User: The target is a transcriptional antiterminator from Gammaproteobacteria.

Target sequence: MNAYQPLHCDLHDYLEIACLRGYRLRVELTDGEPFEARALTTRTAASKEEFLRFDDLREIRLDRLLAITPLDPGAPFGRVRLAGAACSIPR

Starting minibinder: DEEYIFGNIRVRLYRIDDEVILIAFAYDEDGHYIHRASVRMENPSDEEVRKAIIILILILLYLLKN

Backbone model:
């Protein structure tokens, strides 16, 4: 059984919006301590793996993201779970 | 909230405050996206939004050829 699943387009949109709006995010990782940083851009490698680059120069592969929460007032979404969860939360 | 479909290209429109964000994807037959492009527009007119959607589609069509 194939276990590899790309991030759904709806979930990618949250990341793209965060980058375009320049949101500061609380980032929860599947395998590390949470941190706060401003989202800069996404990058897609030739392998089709995607990374989120932050203003403190770190890059996090999207499969390591557990959740993101925009900290800016007026953000159009709250905490969004990215890893391992069902991505069927239409609002 | 809105989505526009042109073949294997999909453009999604989000309205946040007085801004419009357009996010476009081109995807393959397996449902994996191949290319992505996006734009943020401050207080655009409806005409400006429609033109931007067309431009994003043209950009993705160009990338699909090259």
């Amino acid at each position: 059984m194939n276990a590899y699943q790309p991030l759904h387009c709806d979930l990618h949109d949250y990341l793209e919006i965060a980058c375009l709006r320049g949101y500061r995010l609380r980032v929860e990782l599947t395998d590390g301590e949470p941190f706060e940083a401003r989202a800069l851009t996404t990058r897609t490698a030739a392998s089709k793996e995607e990374f989120l680059r932050f203003d403190d120069l770190r890059e996090i592969r999207l499969d390591r993201l557990l959740a993101i929460t925009p900290l800016d007032p007026g953000a159009p979404f709250g905490r969004v779970r990215l890893a391992g969860a069902a991505c069927s939360i239409p609002r | 909230d809105e989505e526009y479909i042109f073949g294997n290209i999909r453009v999604r429109l989000y309205r946040i405050d007085d801004e419009v964000i357009l996010i476009a994807f081109a995807y393959d037959e397996d449902g994996h996206y191949i290319h992505r492009a996006s734009v943020r527009m401050e207080n655009p007119s409806d005409e400006e939004v429609r033109k931007a959607i067309i431009i994003l589609i043209l950009i993705l069509l160009y990338l699909l050829k090259n």

Advisor: None of these binders has been made or tested, so all structures and binding effects are predictions.

User: Binder Arg12, on strand 2, forms salt bridges with target Asp10 and Asp13. Does R12G retain, exceed or fall short of the starting design's binding?

Advisor: Its predicted binding falls far short. Gly12 only grazes target Asp13, the pose shifts, and binder Ile21 and Ser38 lose target Leu20 and Glu16, respectively. The salt bridges probably help hold the sheet in position.

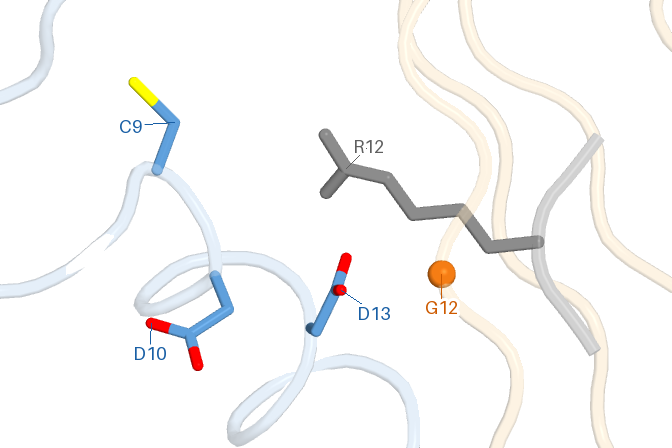
R12G is shown near target Cys9, Asp10 and Asp13, with the old side chain gray, the new one orange and target residues blue. These views use one predicted model apiece and draw its polar contacts as dashes; the description keeps to bonds found in a majority of the models.

User: On binder strand 3, Glu19 pairs with target Arg21, and Ile21 rests against target Ile17, Leu20 and Arg21. Would ordering E19W/I21F give me a better binder?

Advisor: No, a far worse one is predicted, with no reliable placement on the target. Lost charge pairing, aromatic crowding or both could be responsible.

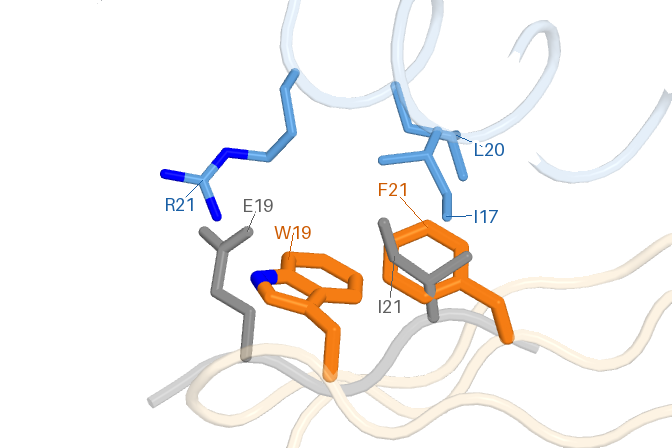
E19W/I21F is shown with target Ile17, Leu20 and Arg21.

User: Binder Val49, in helix 1, has no stable target contact. Is V49T a better binder?

Advisor: No, the two are predicted to be on par. Threonine also stays off the interface, which likely explains the tolerance.

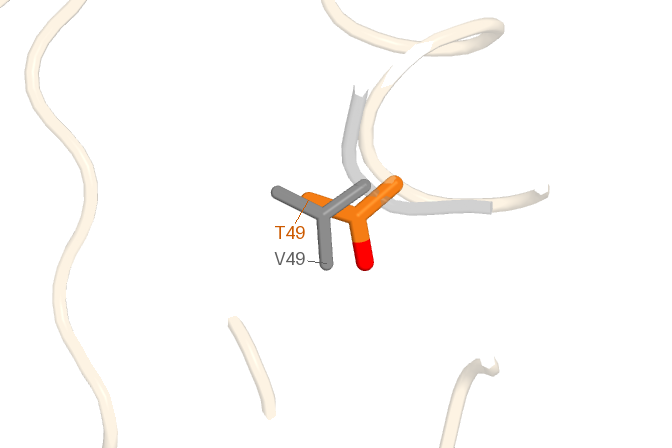
V49T is shown with no target residue close enough to draw.

User: Binder Ile16, on strand 2, touches target Arg21 and Pro76. Binder Arg40, on strand 4, lies against target Leu20 and hydrogen-bonds to its backbone. Evaluate the effect of I16E/R40V on affinity.

Advisor: Predicted affinity decreases sharply, and no dependable pose emerges. Placing a charge at a nonpolar contact may be costly, but either substitution could be responsible.

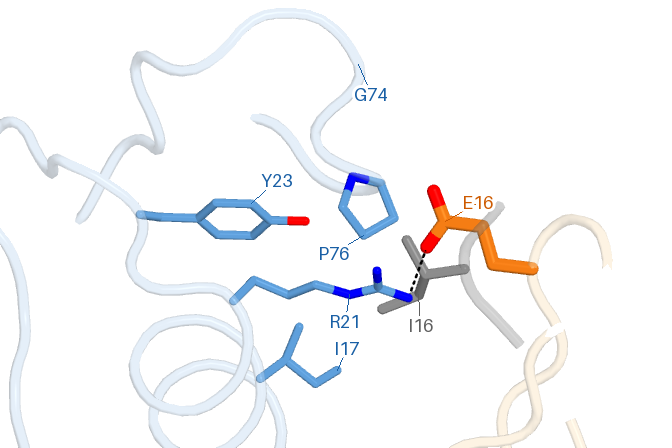
I16E is shown with target Ile17, Arg21, Tyr23 and Pro76.

User: R12K/I16V alters the binder's contacts with target Asp10, Asp13, Arg21 and Pro76. Does it retain, exceed or fall short of the start's binding?

Advisor: It is predicted to fall short. Lys12 keeps the salt bridges and Val16 keeps the packing partners, so the contacts do not explain the loss.

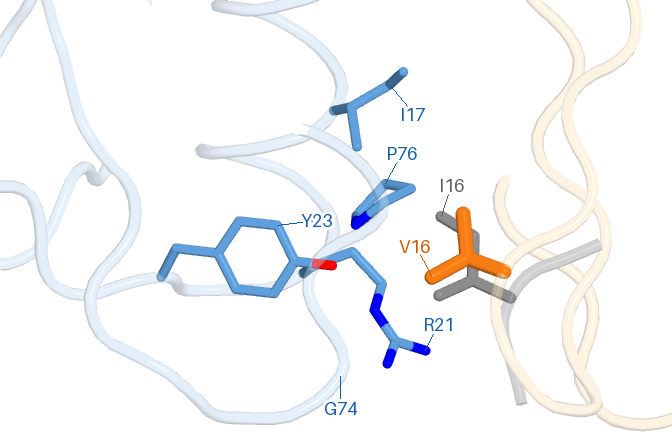
I16V is shown with target Ile17, Arg21, Tyr23 and Pro76.

User: Binder Tyr14, on strand 2, hydrogen-bonds to target Asp13 and lies against it and Ile17. Would ordering Y14E give me a better binder?

Advisor: No, a far worse one is expected, with no trustworthy pose. Glutamate removes the ring and probably repels target Asp13.

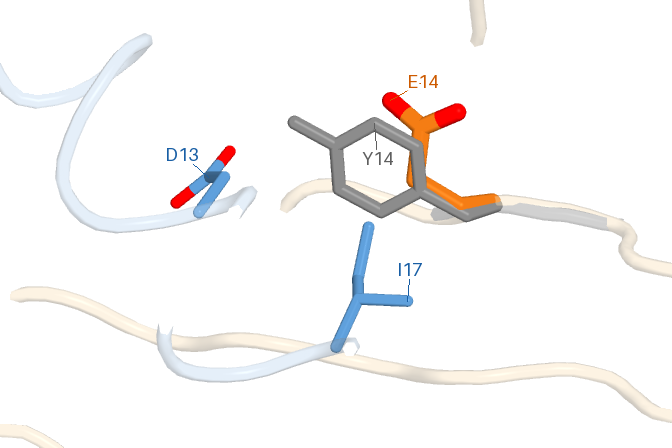
Y14E is laid onto the earlier design's pose beside target Asp13 and Ile17.

User: E19D shortens the binder side chain that pairs with target Arg21. Is this variant better than the start?

Advisor: Yes, it is the better predicted binder and becomes the best design so far. Asp19 keeps the salt bridge, and binder Gly31 gains a backbone hydrogen bond with target Ile89. The shorter acid may hold the charge pair with less flexibility.

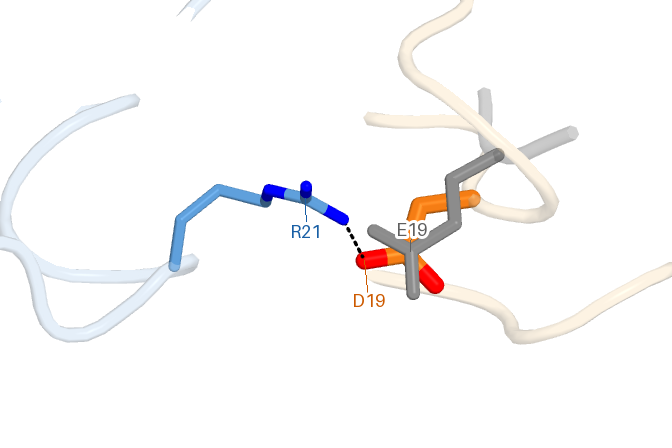
E19D is shown with target Arg21.

User: Binder loop residue Tyr33 touches target Cys9 and Cys87, while Ser38, on strand 4, hydrogen-bonds to target Glu16. Evaluate the effect of Y33W/S38H.

Advisor: Computed affinity decreases. His38 keeps the hydrogen bond and reaches target Leu20, but Trp33 loses Cys87 and binder Gly31 loses its backbone bond. Either larger side chain may disturb the fit.

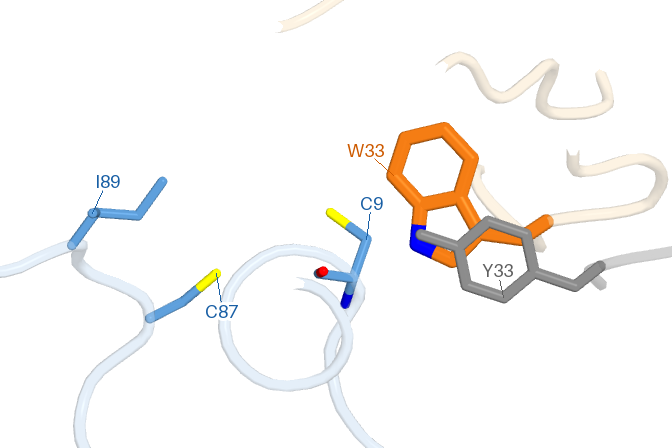
Y33W is shown with target Cys9, Cys87 and Ile89.

User: Binder Asp19 pairs with target Arg21. Does D19W retain, exceed or fall short of the binding of the best design so far?

Advisor: It falls far short in the prediction, with no convincing bound arrangement. This suggests that position 19 needs its acid or cannot fit a bulky ring.

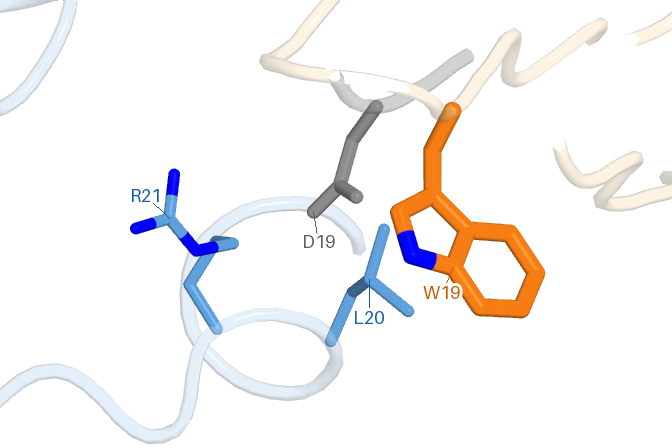
D19W is shown with target Leu20 and Arg21.

User: Binder Arg40 touches target Leu20 and bonds to its backbone. Would ordering R40I give me a better binder?

Advisor: No, an equivalent one is predicted, so Arg40 stays. Ile40 rests against target Leu20 and Arg21, perhaps making up for the lost hydrogen bond. This hints that I16E was the larger problem in I16E/R40V, though valine may behave differently.

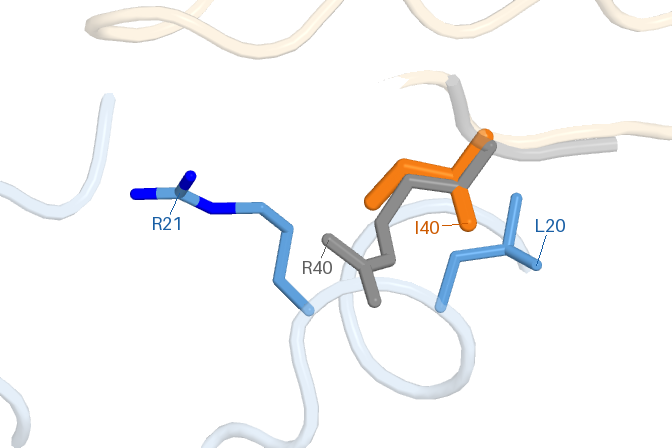
R40I is shown with target Leu20 and Arg21.

User: Binder Arg36, on strand 4, leans on target His12 and pairs with target Glu50. Is R36L a better binder?

Advisor: No, it is modelled as a poorer one. Leu36 makes no lasting contact, and the pose shifts, bringing binder Tyr33 and His35 against target His12. Arginine's reach and charge probably secure this edge.

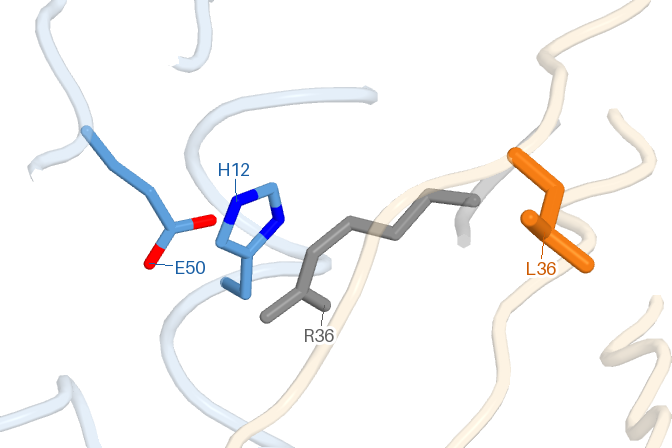
R36L is shown with target His12 and Glu50.

User: Binder Leu13, on strand 2, has no stable target contact, and Phe25, on strand 3, touches target Cys9. Evaluate the effect of L13A/F25Y.

Advisor: No discernible effect on affinity is predicted, and neither substitution is kept. Ala13 stays off the interface. Tyr25 hydrogen-bonds to target Asp13 and touches Cys87, but lost contacts with target Ile89 may cancel those gains.

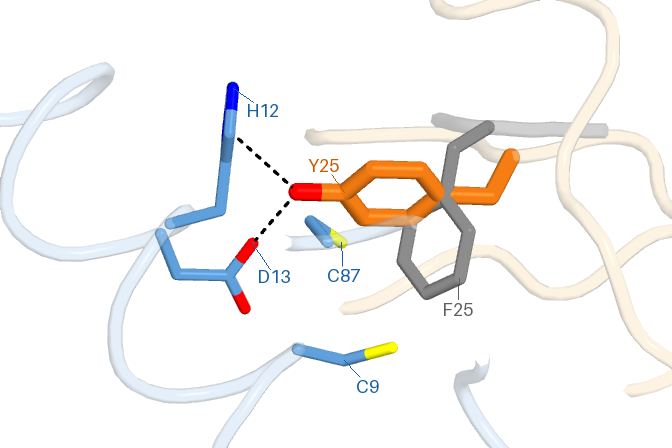
F25Y is shown with target Cys9, His12, Asp13 and Cys87.

User: Binder Tyr14 still engages target Asp13 and Ile17. Does Y14D retain, exceed or fall short of the current binding?

Advisor: Predicted binding falls far short, and the placement is uncertain. Both acids fail here, consistent with lost ring packing and repulsion from target Asp13.

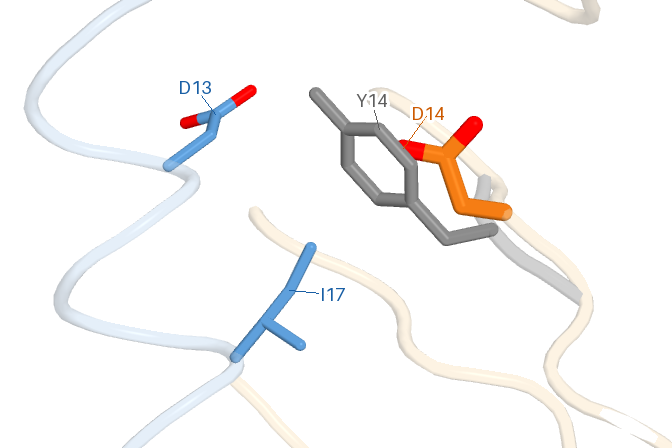
Y14D is laid onto the earlier design's pose beside target Asp13 and Ile17.

User: Binder Phe25 and Tyr33 both touch target Cys9, and Tyr33 also meets target Cys87. Would ordering F25R/Y33A give me a better binder?

Advisor: Yes, a better one is predicted, and both substitutions carry forward. Arg25 keeps the Cys9 contact, hydrogen-bonds to target His12 and forms a salt bridge with target Asp13, while Ala33 only brushes Cys87. A positive charge plausibly suits this acidic patch, and alanine may leave it room, but the effects cannot be separated.

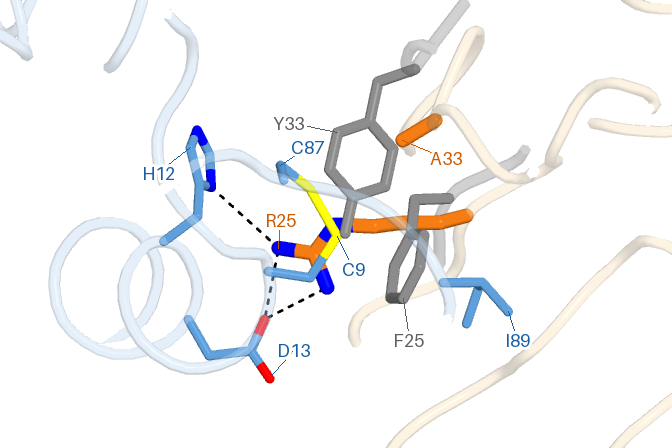
F25R/Y33A is shown with target Cys9, His12, Asp13, Cys87 and Ile89.

User: Binder loop residue Asp17 pairs with target Arg21, and Arg25 engages target Cys9, His12 and Asp13. Is D17G/R25Y better than the best design so far?

Advisor: No, it is predicted to be poorer. Gly17 makes no stable contact. Tyr25 hydrogen-bonds to target Asp13 and the Cys9 backbone, and binder Arg40 loses its bond to target Leu20. Each substitution removes a salt bridge, so either could contribute.

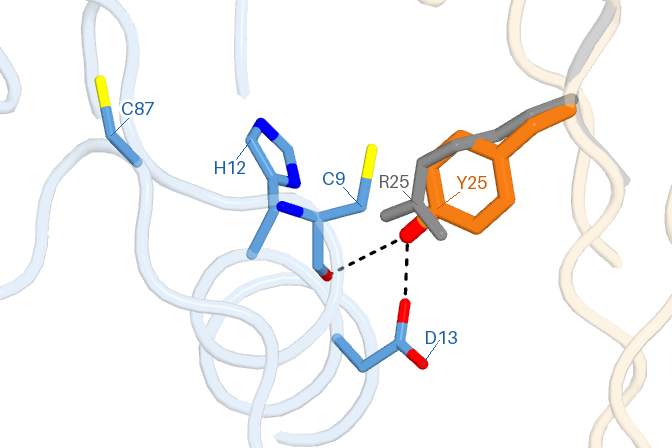
R25Y is shown with target Cys9, His12, Asp13 and Cys87.

User: Binder Asp17 pairs with target Arg21, and Tyr27, on strand 3, lies against target Cys9 and Ile89. Evaluate the effect of D17S/Y27R.

Advisor: Predicted affinity increases, and both substitutions are kept. Ser17 only grazes target Arg21, and Arg27 scarcely reaches target Cys9, so the contacts do not explain the gain. A more positive binder may suit the target's acidic patch.

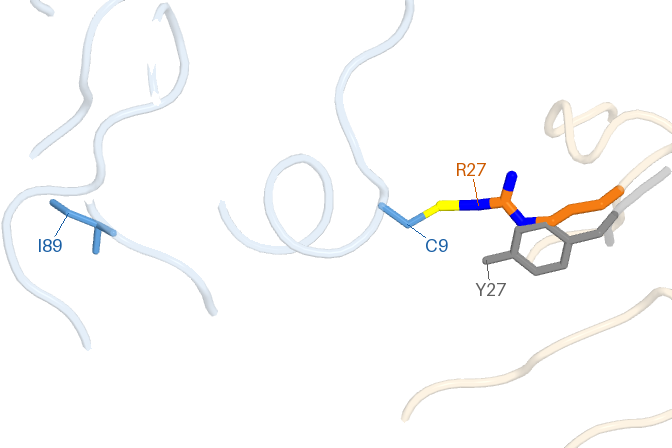
Y27R is shown with target Cys9 and Ile89.

User: Binder Arg27 only skims target Cys9. Does R27D retain, exceed or fall short of the current binding?

Advisor: It is predicted to fall short. Asp27 has no lasting target contact, and binder Arg25 loses target Cys9, His12 and Asp13, although binder Arg10 gains salt bridges with target Asp10 and Asp13. The new acid may draw Arg25 away from its partners.

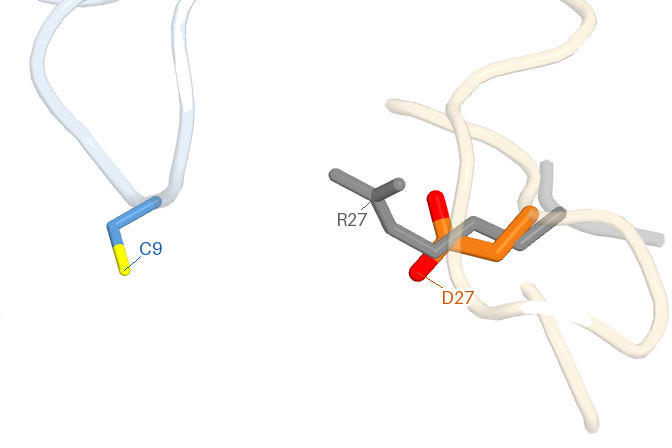
R27D is shown with target Cys9.

User: Which design is best overall?

Advisor: The E19D/F25R/Y33A/D17S/Y27R variant is predicted to bind far better than the start, with a confidently modelled interface.

Final sequence: DEEYIFGNIRVRLYRISDDVILIARARDEDGHAIHRASVRMENPSDEEVRKAIIILILILLYLLKN

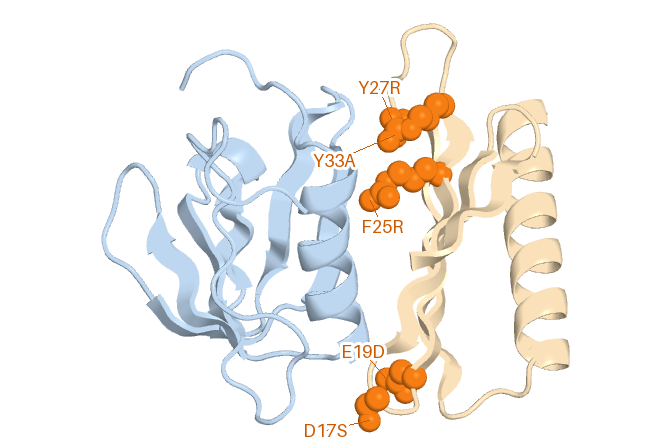
The final complex shows the target pale blue and the binder pale orange, with side chains that differ from the start as orange spheres.

User: What does this target want from a binder?

Advisor: The predictions favor a sheet whose charges complement the target's helical surface. Binder Arg12 and Arg25 meet the target's Asp10 and Asp13 patch, binder Arg36 reaches target Glu16 and Glu50, and a short acid at binder position 19 pairs with target Arg21.

Between these charges, the favored design keeps binder Tyr14 against target Asp13 and Ile17, with nonpolar packing from binder Ile16, Ile21 and Ile23 and a hydrogen bond from binder Ser38 to target Glu16. No variant isolates those isoleucines or the serine. Binder position 40 accepts arginine or isoleucine against target Leu20, and loop positions 17 and 33 can be small in the combinations kept.

The predictions disfavor acids at binder positions 14 and 27, tryptophan at 19, and replacing the arginines at 12 and 36 with glycine and leucine, respectively.